# Recognizing a Strand Edge and Its Neighboring Helix on a STAS Domain

An exposed β-strand lying beside a helix poses a double chemical problem. A partner must align its backbone with the strand's hydrogen-bonding groups while fitting side chains against a surface that mixes hydrocarbon with charge. Here the target is a STAS domain-containing protein from Nocardioides, and the partner is an 80-residue minibinder. All structures and binding effects are computed estimates, still to be confirmed by experiment.

Target sequence: MSVLSPPPRRPPDLVLGSTPDLVGDDTPGSPGFLLDVRIRFTPSLPVVRLGGELDLDSVHLLTDALDSLNVAHCPADLVLLDLTGVTFCDVAGLRGIDRGAEALARSGRELLLYHVPTCVERLMRLTGIGAGLQQR

Starting binder: HEEEEELVIEFIPQLRAAIRRVAEEDGLHGVRIRVRYDAENDELDVYLTGAGNVKRIITAIIMIYQEYVRKRAERRRRAQ

In silico complex, binder last:
Amino acid sequence: MSVLSPPPRRPPDLVLGSTPDLVGDDTPGSPGFLLDVRIRFTPSLPVVRLGGELDLDSVHLLTDALDSLNVAHCPADLVLLDLTGVTFCDVAGLRGIDRGAEALARSGRELLLYHVPTCVERLMRLTGIGAGLQQR
Amino acid sequence: HEEEEELVIEFIPQLRAAIRRVAEEDGLHGVRIRVRYDAENDELDVYLTGAGNVKRIITAIIMIYQEYVRKRAERRRRAQ
Repeated sequence: MSVLSPPPRRPPDLVLGSTPDLVGDDTPGSPGFLLDVRIRFTPSLPVVRLGGELDLDSVHLLTDALDSLNVAHCPADLVLLDLTGVTFCDVAGLRGIDRGAEALARSGRELLLYHVPTCVERLMRLTGIGAGLQQR
Repeated sequence: HEEEEELVIEFIPQLRAAIRRVAEEDGLHGVRIRVRYDAENDELDVYLTGAGNVKRIITAIIMIYQEYVRKRAERRRRAQ
């Protein structure tokens, strides 16, 4: 008995989920990926929300998002990082938060941590990384 | 009201085209992006997951949104 497997599907170059319909509801996180990043763009308070596992393999999504807010000359003085959905964080993830905050501070912006979950709070306490970050 | 609807109709295709263009130019693989605009609350949501470098595509999204906001502000000033 032979198993004819189709060739592995290439991951799509980009799943462009932009819709022509203007939908007011949140989309659930995508299955099969470690981290979802949601960026709400407003002039007064950009919000970056994380869901899932923030670690060495996923942290680039966060740092790319925060860097893009700086490059685009966003006028806001404050960026909110919503950690409500973070279910796992390792040292690489925490260092990414710290580096993102440092980069924002160099451009005159503050990163404010919102709803810091136990997994992140414990890691901050154990390592001292992120001790100076403002939390809400 | 009707002028702002025309701006949204123009904005969404521009955004989709830029996302497609940057993704093709950068050869993004393993990245999923979904973009939603809530006109009622004036919020642009960008959902991202995957393994690729997304800085350039996010920057393009923000720049197009900022231009839309600028045009909308101009239309609102003329309507007053």

At the outset, the binder's second strand pairs with target Val37, Ile39 and Phe41. The following loop hydrogen-bonds to target His60, and the second helix lies along the target helix from Asp64 to Ala72. Every substitution is in the binder, and each mutant is compared with the parent sequence, the best design up to that point.

## 1. Positions 28 and 59

The first mutant changes leucine 28 to histidine and threonine 59 to tyrosine. Leu28, in a loop, has no lasting target contact, while helical Thr59 hydrogen-bonds to target Ser68.

The mutant scores below the parent sequence. His28 remains unengaged, and Tyr59 rests against target Val71 in a shifted pose. The ring may be poor compensation for a short, well-placed hydroxyl.

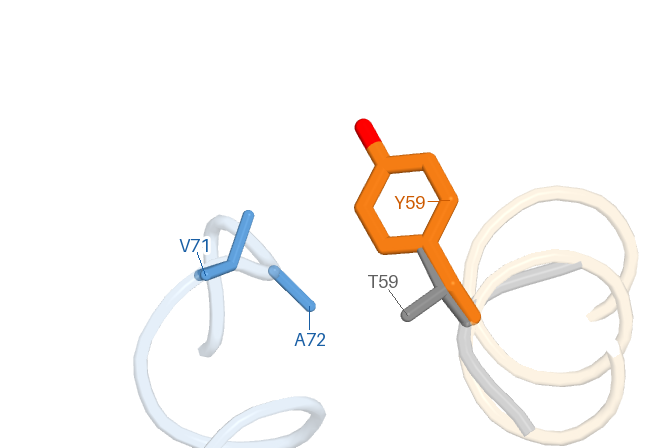
Threonine 59 to tyrosine near target Val71 and Ala72, with the old binder overlaid on the new pose, the old side chain gray, the new one orange and target residues blue. Only one of the repeated predictions is pictured each time, with dashes for its possible hydrogen bonds; some don't hold up in repeat predictions, and the text doesn't count them.

## 2. Positions 46 and 58

Valine 46 becomes glutamate and isoleucine 58 becomes valine. Val46 pairs with target Ile39 and touches Phe41; Ile58 reaches from the helix to target Ile39, Ala65 and Ser68.

This pair scores below the parent. Glu46 keeps the backbone pairing but leaves target Phe41, and Val58 retains only target Ser68. Both substitutions probably weaken the nonpolar center of the interface.

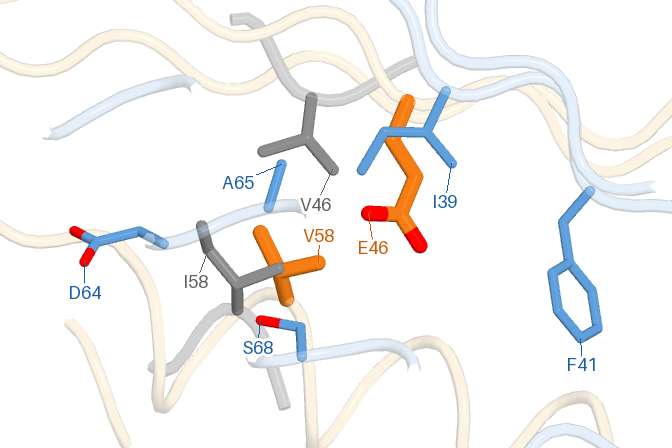
Valine 46 to glutamate and isoleucine 58 to valine, with target Ile39, Phe41, Ala65 and Ser68.

## 3. Positions 41 and 62

Here the substitutions are asparagine 41 to arginine and isoleucine 62 to threonine. Loop residue Asn41 has no regular partner, whereas Ile62 lies against target Phe41, Ser68, Leu69 and Ala72.

The result scores above the parent and replaces it. Arg41 grazes target Pro43, and Thr62 meets target Phe41 and Val71. As the pose shifts, binder Val35 pairs with target Val15 and binder Lys55 forms a salt bridge with target Asp67, although the bridge from binder Asp45 to target Arg38 is lost. The smaller threonine may allow this resettling, but neither substitution is tested alone.

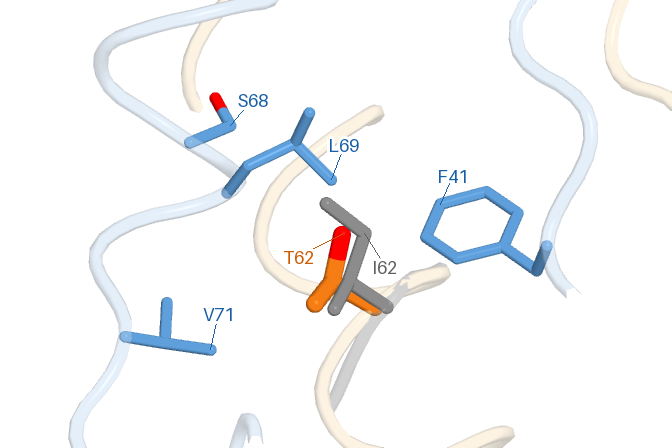
Isoleucine 62 to threonine among target Phe41, Ser68, Leu69 and Val71, with the old binder overlaid on the new pose.

## 4. Positions 44 and 48

On the pairing strand, leucine 44 changes to isoleucine and leucine 48 to asparagine. They make backbone bonds and side-chain contacts with target Phe41 and Val37, respectively.

The mutant falls below the parent. Ile44 preserves its contacts, but Asn48 loses its pairing, and binder Thr49 loses hydrogen bonds to target Leu35 and Asp36. A polar amide in this nonpolar position may loosen the strand.

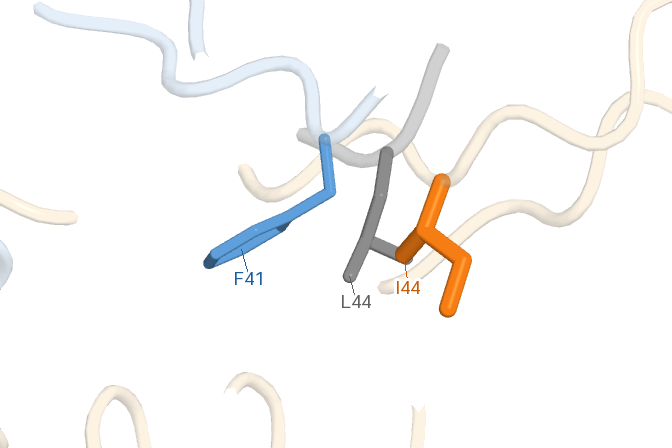
Leucine 44 to isoleucine beside target Phe41.

## 5. Positions 37 and 44

This mutant carries tyrosine 37 to phenylalanine and leucine 44 to phenylalanine. Tyr37, on the first strand, brushes target Val15, Gly17 and Ser18; Leu44 holds target Phe41.

It scores below the parent. Phe44 keeps the same partner, Phe37 disengages, and binder Val35 and Val54 lose backbone bonds to target Val15 and Asp64. The local contacts do not reveal which substitution is responsible.

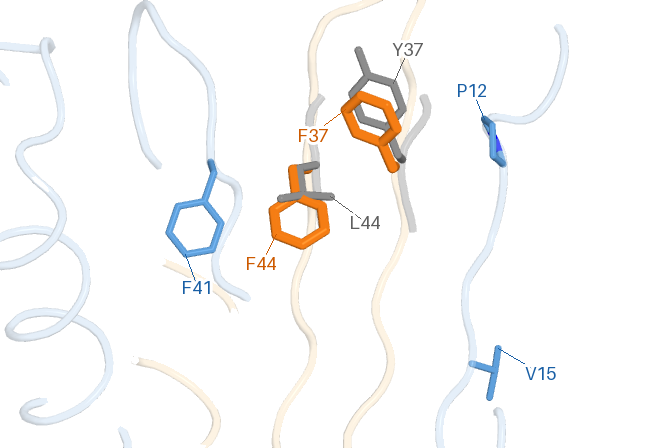
Tyrosine 37 and leucine 44, each to phenylalanine, with target Pro12, Val15 and Phe41.

## 6. Positions 20 and 58

Arginine 20 goes to tyrosine and isoleucine 58 to asparagine. Arg20, on the first helix, has no steady partner, while Ile58 touches target Ile39, Asp64, Ala65 and Ser68.

The mutant scores far below the parent, and no reliable complex emerges. Burying an amide between the target's strand and helix is a plausible cause, consistent with the earlier decline when valine shortened this side chain.

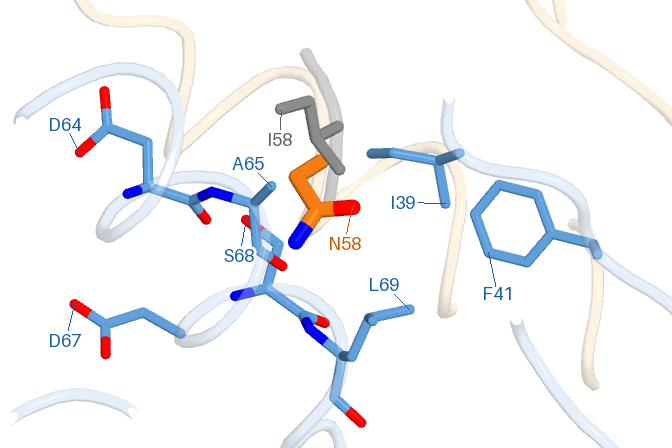
Isoleucine 58 to asparagine, overlaid on the earlier pose near target Ile39, Asp64, Ala65 and Ser68.

## 7. Positions 13 and 55

Next come proline 13 to arginine and lysine 55 to valine. Pro13 makes no consistent target contact. Lys55 lies against target Asp64, forms a salt bridge with Asp67 and bonds through its backbone to Ser68.

Scoring above the parent, this mutant becomes the new parent sequence. Val55 gives up the salt bridge but keeps the other two partners, and the pose shifts to bring binder Thr62 and Met63 onto target Ala72. An exposed ion pair may be worth little. Arg13 has no steady contact, yet removing proline could stabilize the first helix, so the credit remains unassigned.

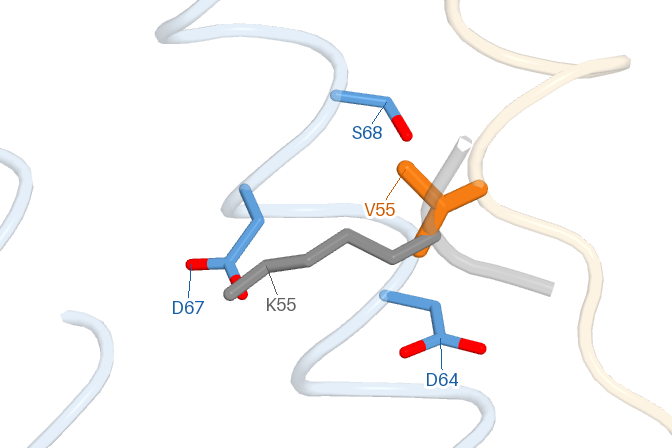
Lysine 55 to valine beside target Asp64, Asp67 and Ser68.

## 8. Positions 44 and 48

Leucine 44 is changed to alanine and leucine 48 to lysine. The former pairs with and leans on target Phe41; the latter pairs with target Val37.

The score drops far below the parent's. Ala44 retains its contacts, but Lys48 loses the pairing and only skims target Leu61, while binder Thr49 detaches. As with asparagine, polarity at position 48 seems to unfasten this end of the strand.

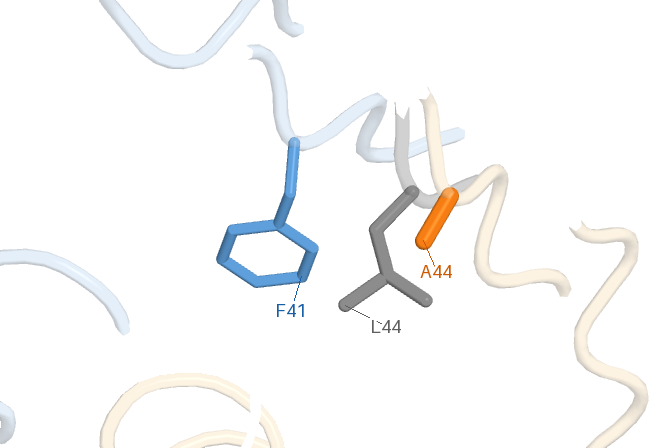
Leucine 44 to alanine beside target Phe41.

## 9. Positions 43 and 66

The substitutions are glutamate 43 to isoleucine and glutamine 66 to histidine. Glu43 forms a salt bridge with target Arg40, and helical Gln66 touches target Pro75.

The mutant scores about level with the parent, which is retained. Ile43 still lies against target Arg40, and His66 adds target Cys74. The lost bridge may be dispensable, or offset by the new contact.

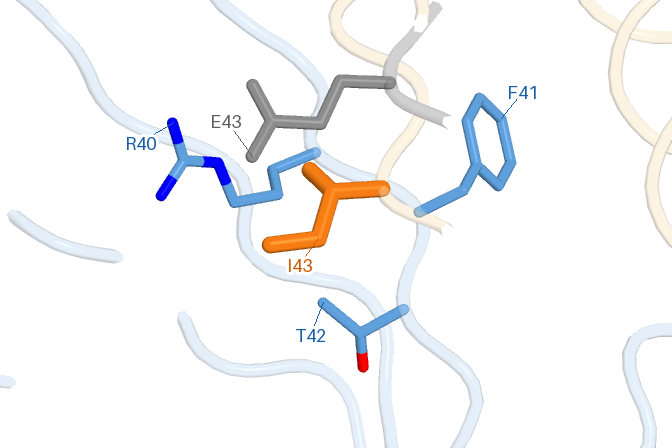
Glutamate 43 to isoleucine with target Arg40, Phe41 and Thr42.

## 10. Positions 48 and 66

Leucine 48 to isoleucine accompanies glutamine 66 to histidine. Leu48 pairs with target Val37, and Gln66 meets target Pro75.

The score is essentially unchanged. Ile48 maintains the pairing, and His66 again touches target Cys74 and Pro75. Position 48 appears to need hydrophobicity more than an exact shape.

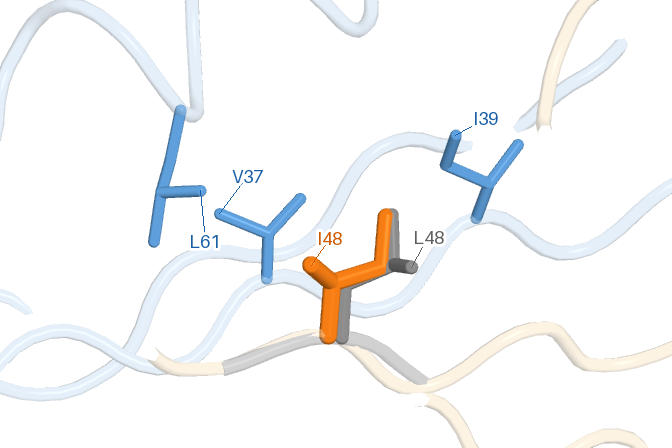
Leucine 48 to isoleucine among target Val37, Ile39 and Leu61.

## 11. Positions 36 and 66

Arginine 36 to alanine is combined with glutamine 66 to histidine. Arg36 only grazes target Asp21, while Gln66 rests on target Pro75.

Mutant and parent score about alike. Ala36 has no lasting contact, and His66 once more reaches target Cys74. Both positions seem peripheral, since the extra contact brings no net gain in any of these combinations.

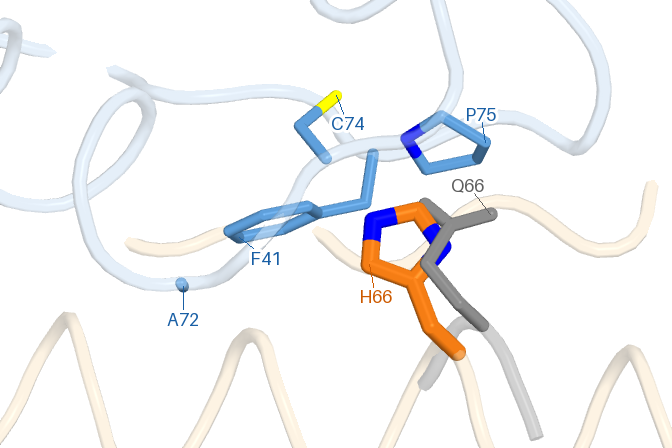
Glutamine 66 to histidine near target Ala72, Cys74 and Pro75.

## 12. Positions 42 and 61

Aspartate 42 becomes serine and isoleucine 61 becomes tyrosine. Asp42 touches target Pro43, and Ile61, on the second helix, lightly contacts target Phe41.

This mutant scores far below the parent and yields no dependable pose. Ile61 may help seat the helix against the binder's own strands, a task sensitive to shape, although the loss of Asp42 could also matter.

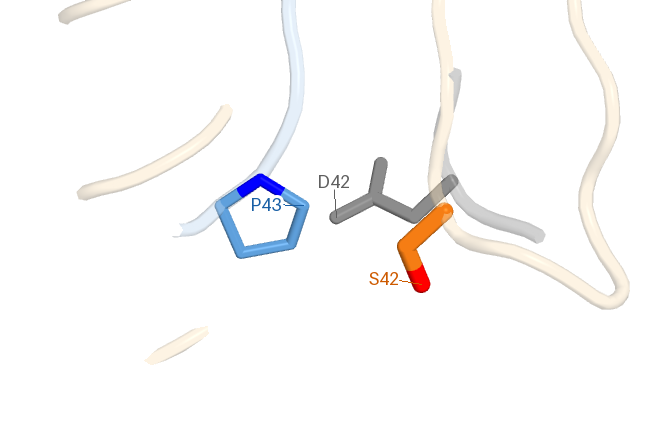
Aspartate 42 to serine, overlaid on the earlier pose beside target Pro43.

## 13. Positions 28 and 32

Leucine 28 changes to serine and arginine 32 to glutamate. Leu28 has no steady target partner, and Arg32 sits near the like charge of target Arg10.

The mutant scores below the parent. Glu32 brushes target Ser18 and Thr19 without bridging to Arg10, and binder Thr49 loses its bond to target Leu35. Ser28 remains unengaged. Both replacements of Leu28 accompany declines, so it may support the binder's fold.

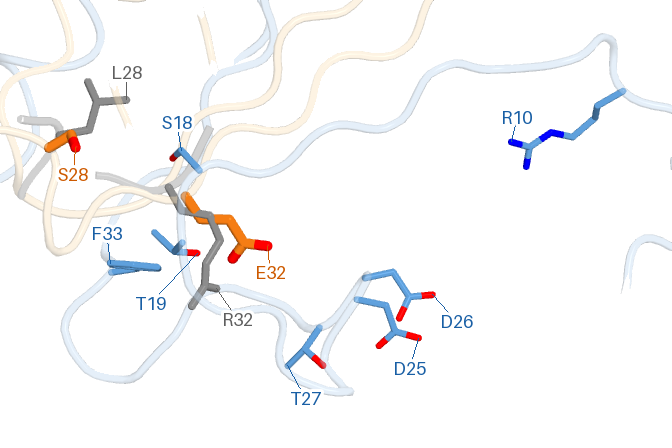
Arginine 32 to glutamate and leucine 28 to serine, with target Arg10, Ser18 and Thr19.

## 14. Positions 37 and 63

This mutant has tyrosine 37 to aspartate and methionine 63 to phenylalanine. Tyr37 skims target Gly17, and Met63 lies on target Ala72.

It scores far below the parent. Asp37 just reaches target Pro11, Phe63 disengages, and binder Thr49 loses target Leu35 and Asp36. The rigid ring may fit less readily than methionine, and both tested replacements hint that Tyr37 matters beyond its faint contacts.

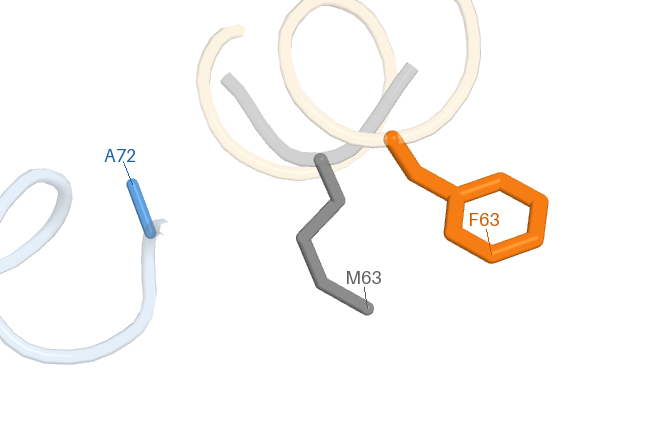
Methionine 63 to phenylalanine near target Ala72.

## 15. Positions 34 and 43

Arginine 34 to glutamate joins glutamate 43 to isoleucine. Arg34 lies across target Val15 and Val23, and Glu43 bridges to target Arg40.

The score stays close to the parent's. Glu34 keeps target Val15, and Ile43 keeps nonpolar contact with target Arg40. That salt bridge again looks expendable, perhaps because binder Asp45 engages the same arginine.

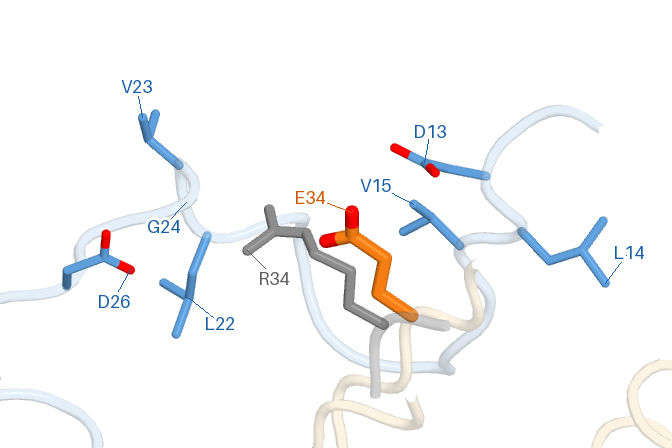
Arginine 34 to glutamate near target Val15 and Val23.

## 16. Positions 34 and 53

Arginine 34 goes to leucine and asparagine 53 to glutamate. Arg34 contacts target Val15 and Val23, while loop residue Asn53 brushes target Asp64.

The mutant scores neither clearly above nor below the parent. Leu34 has no persistent contact, and Glu53 remains marginal to target Asp64. These outlying interactions probably contribute little.

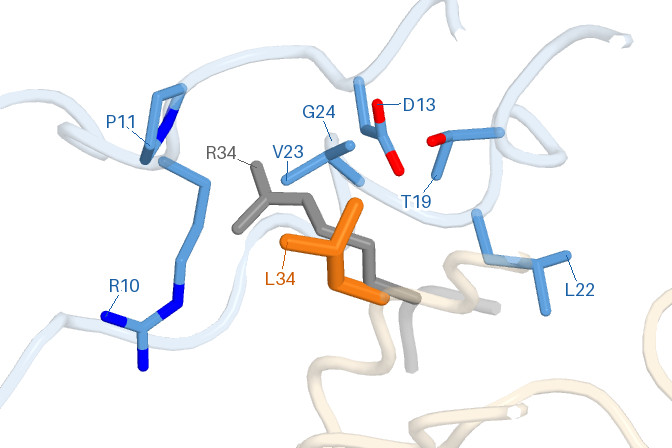
Arginine 34 to leucine with target Asp13, Leu22 and Val23.

## 17. Positions 31 and 45

Valine 31 becomes leucine and aspartate 45 becomes histidine. Val31 has no regular partner; Asp45 forms a salt bridge with target Arg40.

The pair scores below the parent. His45 touches target Arg40 and hydrogen-bonds to Arg38, while Leu31 grazes target Leu61. In the shifted pose, binder Ala51 and Val54 lose backbone bonds to target His60 and Asp64. An acid may better suit the arginines, or the larger leucine may displace the loop.

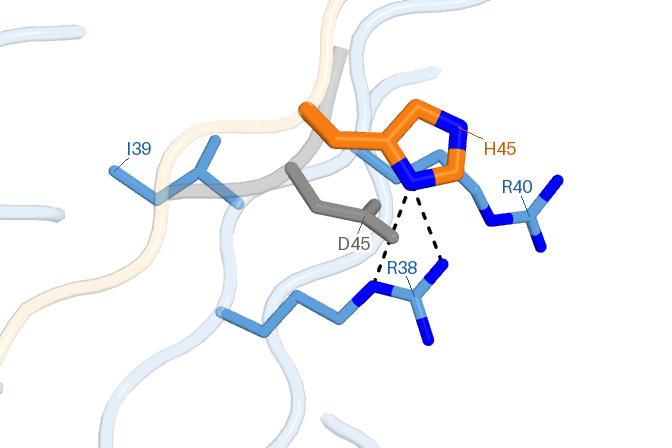
Aspartate 45 to histidine with target Arg38, Ile39 and Arg40.

## 18. Positions 33 and 47

Isoleucine 33 changes to glycine and tyrosine 47 to glutamine. Ile33 lightly touches target Leu14, and Tyr47 lies against target Arg38.

The result is far below the parent. Gln47 still meets target Arg38, but Gly33 disengages and the loop bonds to target His60 and Asp64 from binder Ala51 and Val54 disappear. Glycine may destabilize the binder's sheet, and glutamine offers arginine no aromatic face.

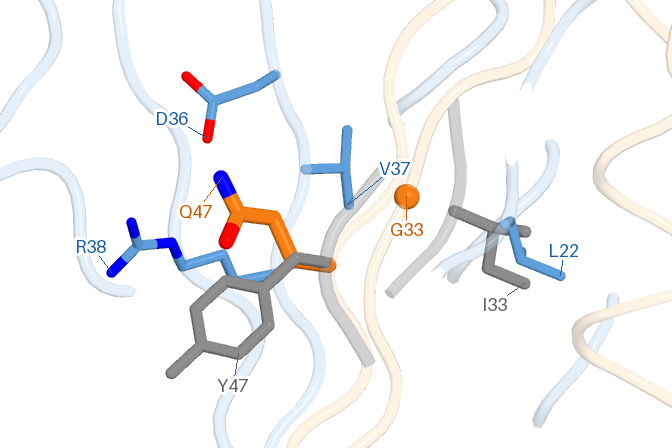
Tyrosine 47 to glutamine and isoleucine 33 to glycine near target Leu22, Val37 and Arg38, with the old binder overlaid on the new pose.

## 19. Positions 50 and 61

Glycine 50 becomes arginine and isoleucine 61 becomes valine. Gly50 sits just within reach of target Phe33, Leu35, His60 and Leu61, and Ile61 grazes target Phe41.

The mutant scores far below the parent. Val61 settles against target Phe41, but Arg50 retains only a faint contact with target Leu61, and binder Thr49 and Ala51 lose their hydrogen bonds. The turn probably lacks room for arginine, though altered packing at position 61 may contribute.

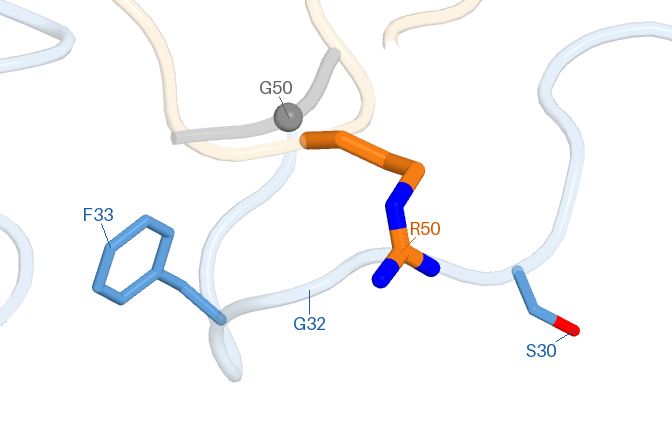
Glycine 50 to arginine near target Ser30, Gly32 and Phe33.

## What the target asks of a binder

The best design is mutant 7, which scores above the starting binder and has a confidently predicted interface. It carries proline 13 to arginine, asparagine 41 to arginine, lysine 55 to valine and isoleucine 62 to threonine.

Final binder: HEEEEELVIEFIRQLRAAIRRVAEEDGLHGVRIRVRYDAERDELDVYLTGAGNVVRIITAITMIYQEYVRKRAERRRRAQ

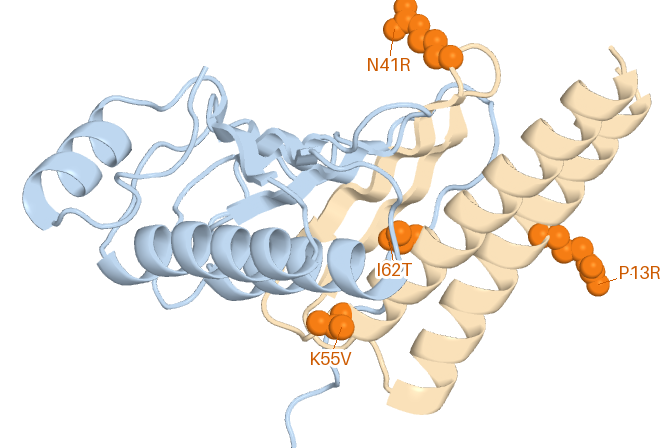
The final complex, with the target pale blue, the binder pale orange and side chains that differ from the start as orange spheres.

Because the substitutions come in pairs, preferences at single positions are inferences. The predictions favor an intact strand pairing with target Val37, Ile39 and Phe41, supported by binder Leu44, Val46 and either leucine or isoleucine at 48. Binder Asp45 and Tyr47 suit the target's arginines, while Thr49 and a compact loop beginning at Gly50 secure the region around target Leu35, His60 and Asp64.

Against the target helix, the predictions favor binder Ile58 for nonpolar filling, Thr59 for hydrogen bonding to target Ser68, compact side chains at 55 and 62, and flexible Met63 over target Ala72. Binder positions 34, 36, 43, 53 and 66 tolerate the changes tried. The predictions disfavor polar or charged groups at 46, 48 and 58, bulk at 50, and disturbance of Leu28, Ile33, Tyr37 and Ile61, which make little or no contact with the target but may hold the binder in shape.